The target was the minor tail protein.

Target sequence: MSLRTFKQDPDAVLDYTLNWASWLAPGDTITSATATVSPSGGLTVGTVSNTVDAVTVWVQAGTAGNKYDVTVHVITNGGREDDRTFTVEIKEM

Starting antibody Fv, with the heavy and light chains each numbered sequentially: VH: EVQLVESGGGLVQPGGSLRLSCAASGFAFSYYFMNWVRQAPGKGLEWVGEIRSKLFRSTTHYAESVKGRFTISRDDSKNSLYLQMNSLKTEDTAVYYCAREGNEHYVPKEFYQPEAPWGQGTTVTVSS VL: DIVMTQTPLSLSVTPGQPASISCKSSQSFLKDYILKSFNWVLQKPGQSPQRLIYEVSKRDSGVPDRFSGSGSGTDFTLKISRVEAEDVGVYYCMQTYDDLTFGQGTKLEIK

Predicted starting complex, target first:
């Protein structure tokens, strides 16, 4: 499945929602989600929250001209784990 | 059946303005990103810009060649996408297509469709 | 910006013969989540563009198995094992990772 680059202004605070429904086994649900950023020290991950099948990540800051990979990690009720990465490019908009 | 139908093309003088529409049907329009892509006569495809879904706050992003002159908007209650074109140049002469963008990551499962439909296009001619 | 460069720009093929179209990107598509953003689009005469191949090698619904895609890094290839009259049109490579950018197109004609 393809993930993409999202462009964002350095002054913006935006939320990004990723859906896991097609990956989840029948009856399985997301029980926790975390997010990390690479490279560190620029882009800030704020609140990370989940529903039974989706994760929302709040993202702010970062240096104009830089790209940051945001990796979302989920753990499910059935004990499965998965990582997905999208890119945020900070750009004066 | 999924359909995208562009309209609003026509002949306009350089410096003029024109507004294109794209009417969507057969899918949950508000959950999808939408793109405008154009094709000059006898040339290849060129991306114009995008508008994200409602869940992604309907934010927009443009190709440098049109930034500041073109504005993309959407009206989810009317299942409609718009392209407002101002300060038109002869280089803007093209067929304009709308295209649906979405995948399993960004569209909730109950509304997800795997197809990548394009409209039929609408022709814009910018000439004296 | 990611620049996509196609070769050849024009291709004339005898029916039943193979065809091959190359696309070279200005940036490497080595990471799995970036690589899967590579697609092929076909525009038949008088028609709108339509997606043919997604995620490098996956055929879209209704696309015959004589079409195959491959590649990684900067080099991608679309192959048609046996060209048929219905295959005429312009083929574009396209990436969706960073905006949408297209190759210049390769016009396929029947000899």
């Amino acid at each position: 499945m393809s993930l993409r680059t999202f462009k964002q202004d350095p002054d913006a605070v935006l939320d990004y929602t990723l859906n896991w429904a097609s990956w989840l086994a029948p009856g399985d649900t997301i029980t926790s989600a975390t997010a990390t950023v690479s490279p560190s020290g620029g882009l800030t991950v704020g609140t990370v929250s989940n529903t039974v099948d989706a994760v929302t990540v709040w993202v702010q800051a970062g240096t104009a001209g830089n790209k940051y990979d945001v990796t979302v990690h989920v753990i499910t009720n059935g004990g499965r784990e998965d990582d997905r990465t999208f890119t945020v490019e900070i750009k004066e908009m | 059946e999924v359909q995208l139908v562009e309209s609003g093309g026509g002949l306009v003088q350089p410096g003029g303005s024109l507004r294109l529409s794209c009417a969507a049907s057969g899918f949950a329009f508000s959950y999808y990103f939408m793109n405008w892509v154009r094709q000059a006569p006898g040339k290849g495809l060129e991306w114009v810009g995008e508008i994200r879904s409602k869940l992604f706050r309907s934010t927009t992003h443009y190709a440098e060649s049109v930034k500041g002159r073109f504005t993309i908007s959407r009206d989810d209650s009317k299942n409609s996408l718009y392209l407002q074109m101002n300060s038109l140049k002869t280089e803007d002469t093209a067929v304009y297509y709308c295209a649906r963008e979405g995948n399993e990551h960004y569209v909730p499962k109950e509304f997800y469709q795997p197809e990548a439909p394009w409209g039929q296009g609408t022709t814009v001619t910018v000439s004296s | 910006d990611i620049v996509m460069t196609q070769t050849p720009l024009s291709l004339s093929v005898t029916p039943g013969q193979p065809a091959s179209i190359s696309c070279k990107s200005s940036q490497s598509f080595l990471k799995d989540y970036i690589l899967k953003s590579f697609n092929w689009v076909l525009q038949k005469p008088g028609q709108s563009p339509q997606r043919l191949i997604y995620e490098v090698s996956k055929r879209d619904s209704g696309v015959p198995d004589r079409f195959s895609g491959s590649g990684s890094g900067t080099d991608f290839t679309l192959k048609i094992s046996r060209v048929e009259a219905e295959d005429v049109g312009v083929y574009y490579c396209m990436q969706t990772y960073d905006d949408l950018t297209f190759g210049q197109g390769t016009k396929l004609e029947i000899k």

All structures and outcomes here were computed by a structure prediction model, not measured in an assay.

The first variant carried light F38L, in CDR-L1, where the phenylalanine had no lasting contact with the target. It was predicted to bind worse than the starting design. The leucine made no lasting contact either, so the interface did not explain the loss.

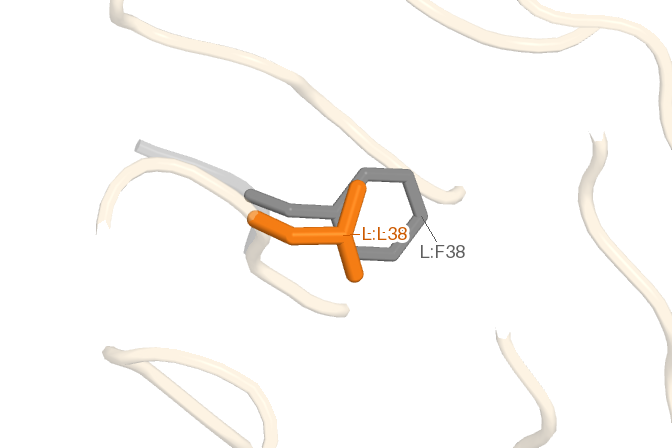
Light F38L, with no target residue near enough to draw; close-ups show the old side chain in gray, the new one in orange and target residues in blue. Only one of the repeated predictions is pictured each time, with dashes for its possible hydrogen bonds; the text goes by what most predictions agree on, which may be fewer bonds.

Heavy G102S added a small side chain to a CDR-H3 glycine that did not engage the target. This variant scored below the starting design. The serine also stayed off the target, and the contacts offered no reason for the result.

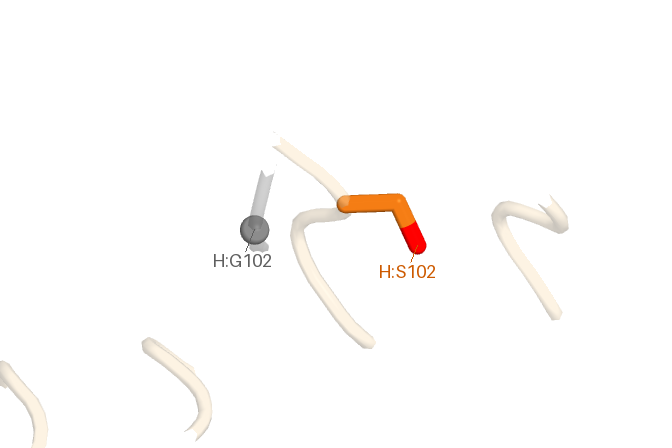
Heavy G102S, with no target residue close enough to show.

Light K36N, S37A and F38L were then made together in CDR-L1. Light K36 had rested against target M1 and S2, light S37 had grazed target S2, and light F38 had no partner. The variant was expected to be a stronger binder and became the best design so far. Light N36 only brushed target M1, and the other two new residues made no steady contact. Elsewhere, light D98 settled against target T5, and heavy R52 no longer lay near the like charge of target R4, although heavy F33 lost its contact with that arginine and heavy N103 lost its hydrogen bond to the target S2 backbone. Relief of repulsion may have helped, but no single substitution could be credited.

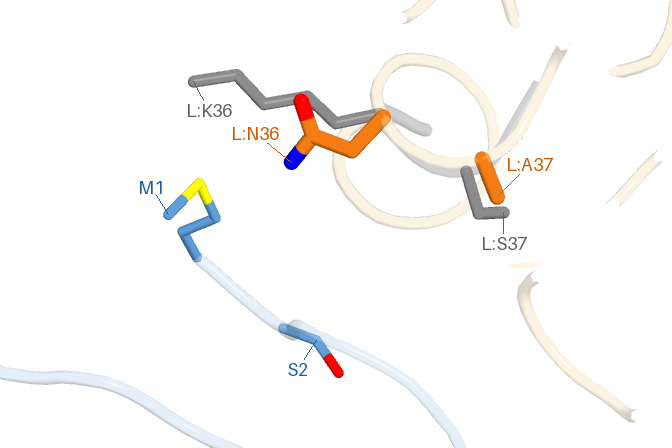
Light K36N and S37A beside target M1 and S2.

On this new background came heavy F33I, heavy R57L and light T96V. Heavy F33 had lain against target F6, heavy R57 had formed a salt bridge with target D15, and light T96 had just reached target R4. By the model, the variant was far less likely to bind. It could not be placed on the target with confidence. Losing an aromatic contact and a charge pair was a plausible cause, though their effects could not be separated.

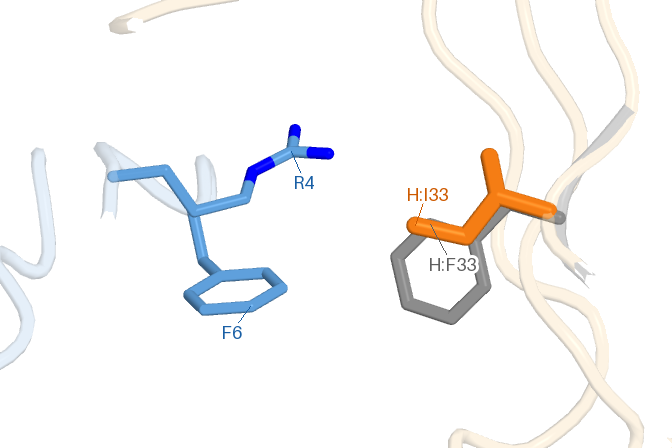
Heavy F33I near target R4 and F6, with the variant laid onto the earlier design's pose.

Heavy F33Y, made alone, added a hydroxyl to the CDR-H1 ring that touched target F6. Predicted binding was far worse, and no reliable pose emerged. The site may have had little room for a polar group, which is costly to bury without a hydrogen-bond partner.

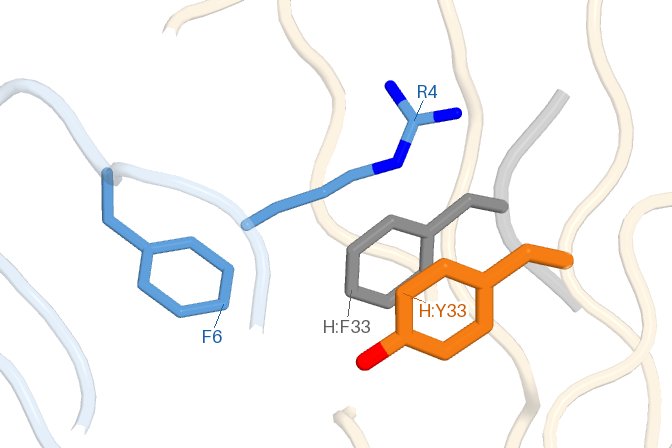
Heavy F33Y with target R4 and F6.

Heavy G102S was tried again, now alongside the altered CDR-L1, with the glycine still making no steady target contact. The variant scored above the best design so far, and the substitution was kept. The serine itself did not engage the target, but heavy H105 gained contact with target M1, and light N36 formed a hydrogen bond to the backbone of target S2. Serine restricts a backbone more than glycine does, and it perhaps favored a loop shape that suited only the revised light chain. The same substitution had opposite effects on two backgrounds.

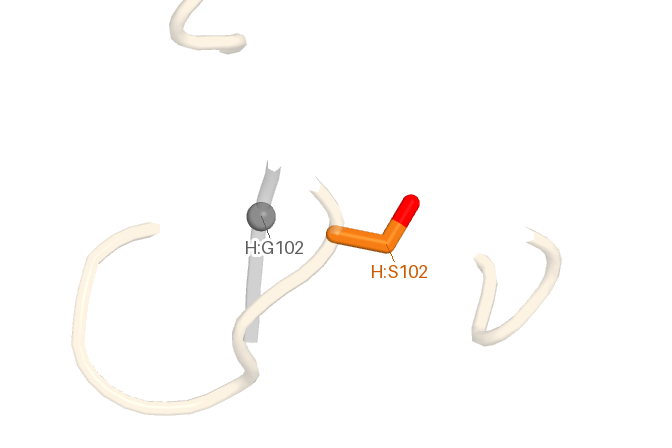
Heavy G102S in CDR-H3, with no target residue within drawing range.

Heavy R52L replaced a CDR-H2 arginine that had leaned on target F6 and hydrogen-bonded to the backbone of target K7. This variant was predicted to bind better and was carried forward. The leucine retained the contact with target F6, while heavy R57 gained contact with target L14 and a hydrogen bond to the target D15 backbone. A nonpolar neighbor for the phenyl ring, together with a better seated heavy R57, apparently outweighed the hydrogen bonds to target K7 lost from heavy positions 52 and 61.

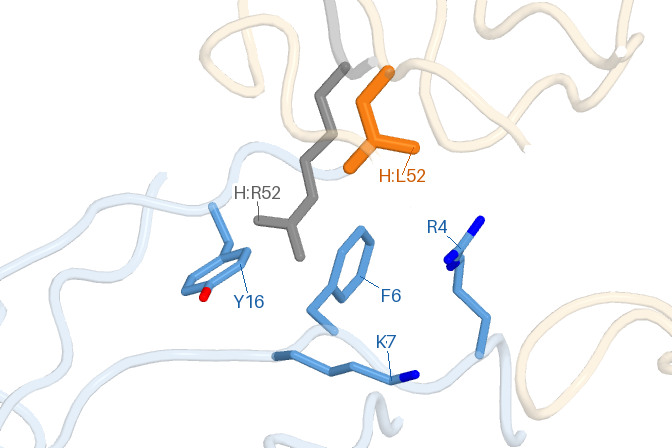
Heavy R52L among target R4, F6, K7 and Y16.

Heavy E50D shortened the CDR-H2 acid that formed a salt bridge with target R4. The result was expected to be a weaker binder. Aspartate kept the bridge, and heavy F33, N103 and Y106 even gained contacts, while light N36 lost its bond to target S2. The shorter reach may have forced a less favorable arrangement, but the contacts gave no clear explanation.

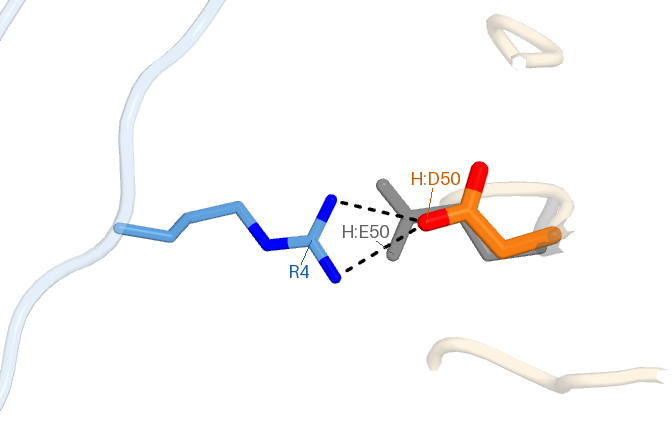
Heavy E50D next to target R4.

Another variant combined heavy Y106F with light Y33H and I34L. Heavy Y106 had nestled against target R4, F6 and L18, light Y33 had shared a backbone hydrogen bond with target S2, and light I34 had touched that same serine. It scored about level with the best design so far and was not kept. Heavy F106 held the tyrosine's contacts and added target L3, suggesting that the ring mattered more than the hydroxyl. Light H33 touched target M1 and S2 and hydrogen-bonded to target D69, whereas light L34 had no steady contact and light N36 lost its bond to target S2. Gains and losses seemed to cancel.

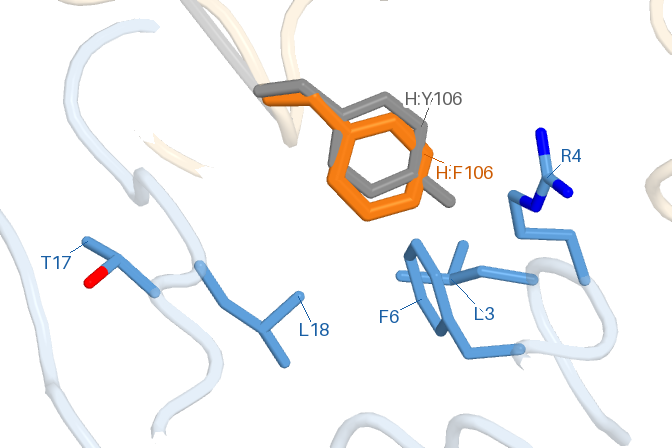
Heavy Y106F with target L3, R4, F6, T17 and L18.

Heavy E101D shortened the other acid paired with target R4, this one in CDR-H3. The variant was predicted to bind far worse. The salt bridge survived, but the binder shifted on the target, and heavy H105 lost target M1 while light N36 lost its bond to target S2. As at heavy position 50, glutamate's extra length probably let the charges meet without displacing the rest of the interface.

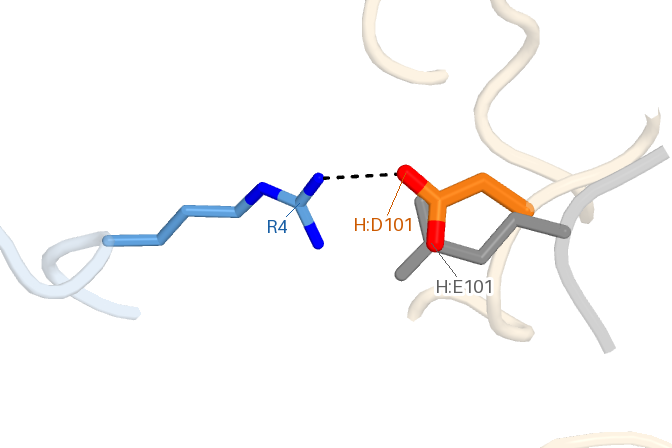
Heavy E101D and target R4, with the old binder laid onto the new pose.

Heavy E50I, heavy Y106F and light Y33I came next. The original residues had supplied, respectively, a salt bridge to target R4, a ring against target R4, F6 and L18, and a backbone bond to target S2. The model rated this variant less likely to bind. Heavy F106 preserved the ring contacts, but heavy I50 scarcely reached target R4, light I33 made no steady contact, and light N36 lost its bond to target S2. The missing salt bridge was a likely contributor, although it was not isolated.

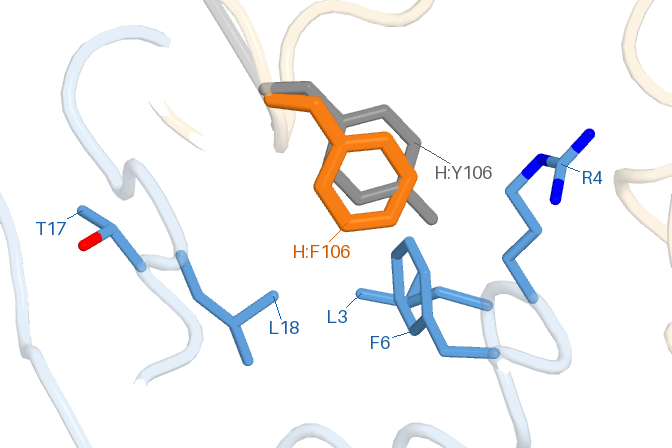
Heavy Y106F, shown against target L3, R4, F6, T17 and L18.

Heavy E104D shortened a CDR-H3 glutamate that hydrogen-bonded to target S22. Predicted binding was essentially unchanged, and the glutamate stayed. Aspartate also bonded to target S22 and lay against it, so this polar contact appeared more tolerant of side-chain length than the salt bridges to target R4.

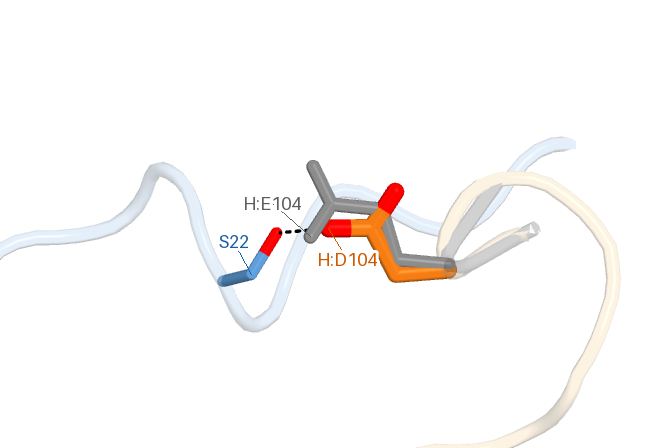
Heavy E104D beside target S22.

Heavy H105R, P108M and K109L changed CDR-H3 together. Heavy H105 had contacted target M1, L3 and R84, with a hydrogen bond to that arginine and a backbone pairing with target N19. Heavy P108 had skimmed target N19, and heavy K109 had rested on target A21. The variant scored far below the best design so far, and the model found no dependable placement for it. An arginine beside target R84 could have brought both crowding and repulsion, while removing the proline could have loosened the loop.

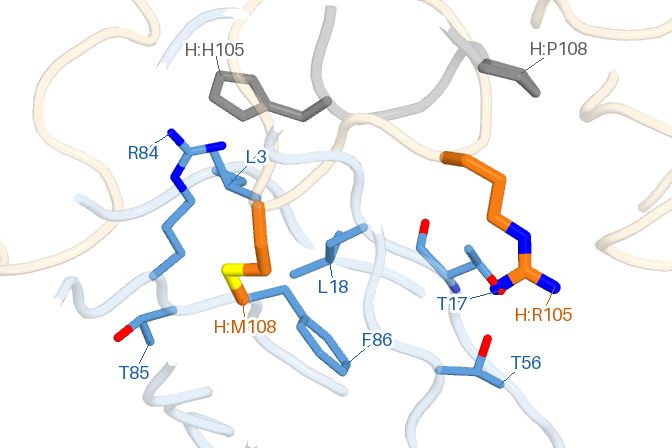
Heavy H105R and P108M, laid onto the earlier design's pose, near target residues including L3, L18 and R84.

Heavy H105K was combined with light I34Q and A37S. The histidine had the contacts just described, light I34 had touched target S2, and light A37 had no steady partner. This variant was expected to bind more weakly. The lysine kept the histidine's packing and backbone pairing but lost the hydrogen bond to target R84. Light S37 bonded to the backbone of target L3, while light Q34 made no steady contact and light N36 traded its bond to target S2 for contact with target M1. A positive charge near target R84 was again a suspect, though the light-chain changes may have shared the blame.

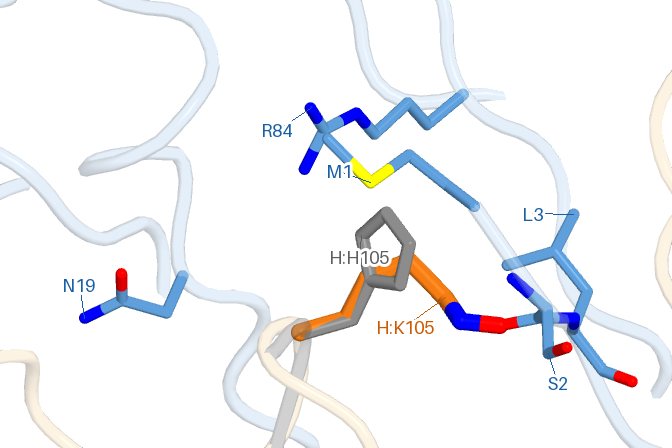
Heavy H105K with target M1, S2, L3, N19 and R84.

Heavy F33Y, L52W and R57H were also tried as a set. Heavy F33 and L52 had both touched target F6, while heavy R57 had lain against target L14 and held target D15 by a salt bridge and a bond to its backbone. By the model, binding became far less likely. Heavy Y33 contacted target R4 instead of F6, which heavy W52 still touched. Heavy H57 kept the arginine's partners, but an ordinary hydrogen bond replaced the salt bridge. Since heavy F33Y alone had been very damaging on an earlier background, it may have accounted for much of this loss.

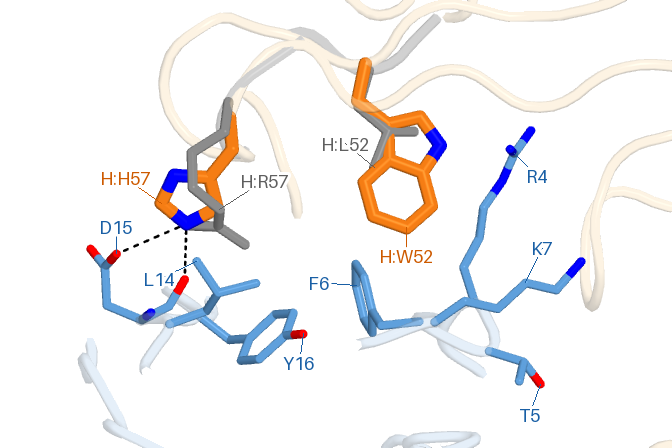
Heavy R57H and L52W near target residues including F6, L14, D15 and Y16.

Heavy F56N was made with light Y33F and D98S. Heavy F56 had lain against target F6 and Y16, and light Y33 had paired with the backbone of target S2. Light D98, in CDR-L3, had touched target T5 and formed a salt bridge with target K67, close to the like charge of target E89. The variant was expected to be a much weaker binder. Heavy N56 only grazed the two target rings, light S98 only grazed target T5, and light F33 and N36 made no bond to target S2. Losing aromatic packing and a salt bridge probably cost more than any relief of repulsion returned.

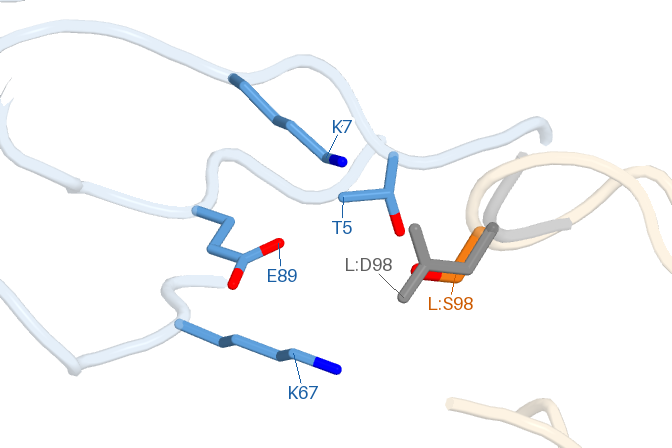
Light D98S with target T5, K7, K67 and E89.

Light Y33H was tested alone, at the CDR-L1 tyrosine whose backbone bonded to that of target S2. It scored about the same as the best design so far and was not adopted. The histidine hydrogen-bonded to target D69 instead, apparently an even exchange.

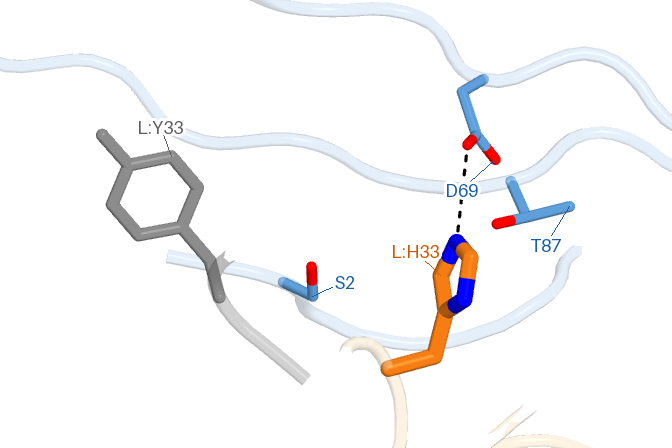
Light Y33H near target S2, D69 and T87, with the old binder laid onto the new pose.

The best design overall carried light K36N, S37A and F38L with heavy G102S and R52L. It was predicted to bind far better than the starting design, and its interface was modelled with confidence.

Final sequence: VH: EVQLVESGGGLVQPGGSLRLSCAASGFAFSYYFMNWVRQAPGKGLEWVGEILSKLFRSTTHYAESVKGRFTISRDDSKNSLYLQMNSLKTEDTAVYYCARESNEHYVPKEFYQPEAPWGQGTTVTVSS VL: DIVMTQTPLSLSVTPGQPASISCKSSQSFLKDYILNALNWVLQKPGQSPQRLIYEVSKRDSGVPDRFSGSGSGTDFTLKISRVEAEDVGVYYCMQTYDDLTFGQGTKLEIK

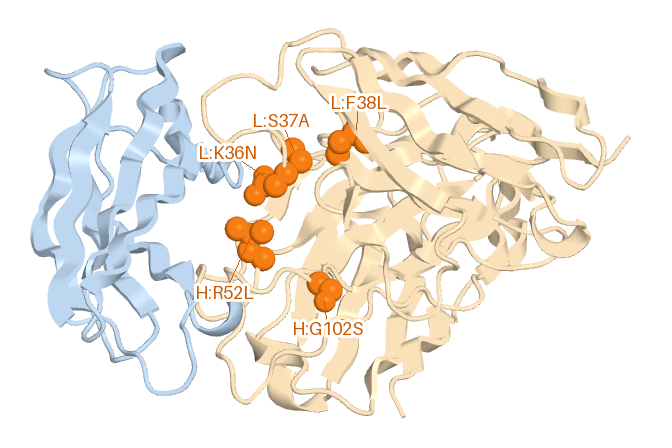
The whole final complex, with the target in pale blue, the binder in pale orange and the side chains that differ from the start as orange spheres.

The predictions favored a binder that met target R4 with long acidic side chains, heavy E50 and E101, and surrounded target F6 with the nonpolar surfaces of heavy F33, L52, F56 and Y106. Leucine was preferred to arginine at heavy 52. Around this center, the best design paired heavy R57 with target D15, placed heavy H105 against target R84, and matched target K67 and K7 with the acids light D98 and D99. Light Y97 lay against target R4 and T87 and paired with the backbone of target T5. Heavy 104 accepted either acid, light 33 accepted histidine, and serine at heavy 102 helped only after CDR-L1 had changed.

The predictions disfavored shortening either glutamate at target R4 or adding a hydroxyl to heavy F33. Less certainly, because the evidence came from combined substitutions, they also disfavored a positive side chain at heavy 105, a small polar one at heavy 56, and giving up the salt bridges of heavy E50, heavy R57 or light D98.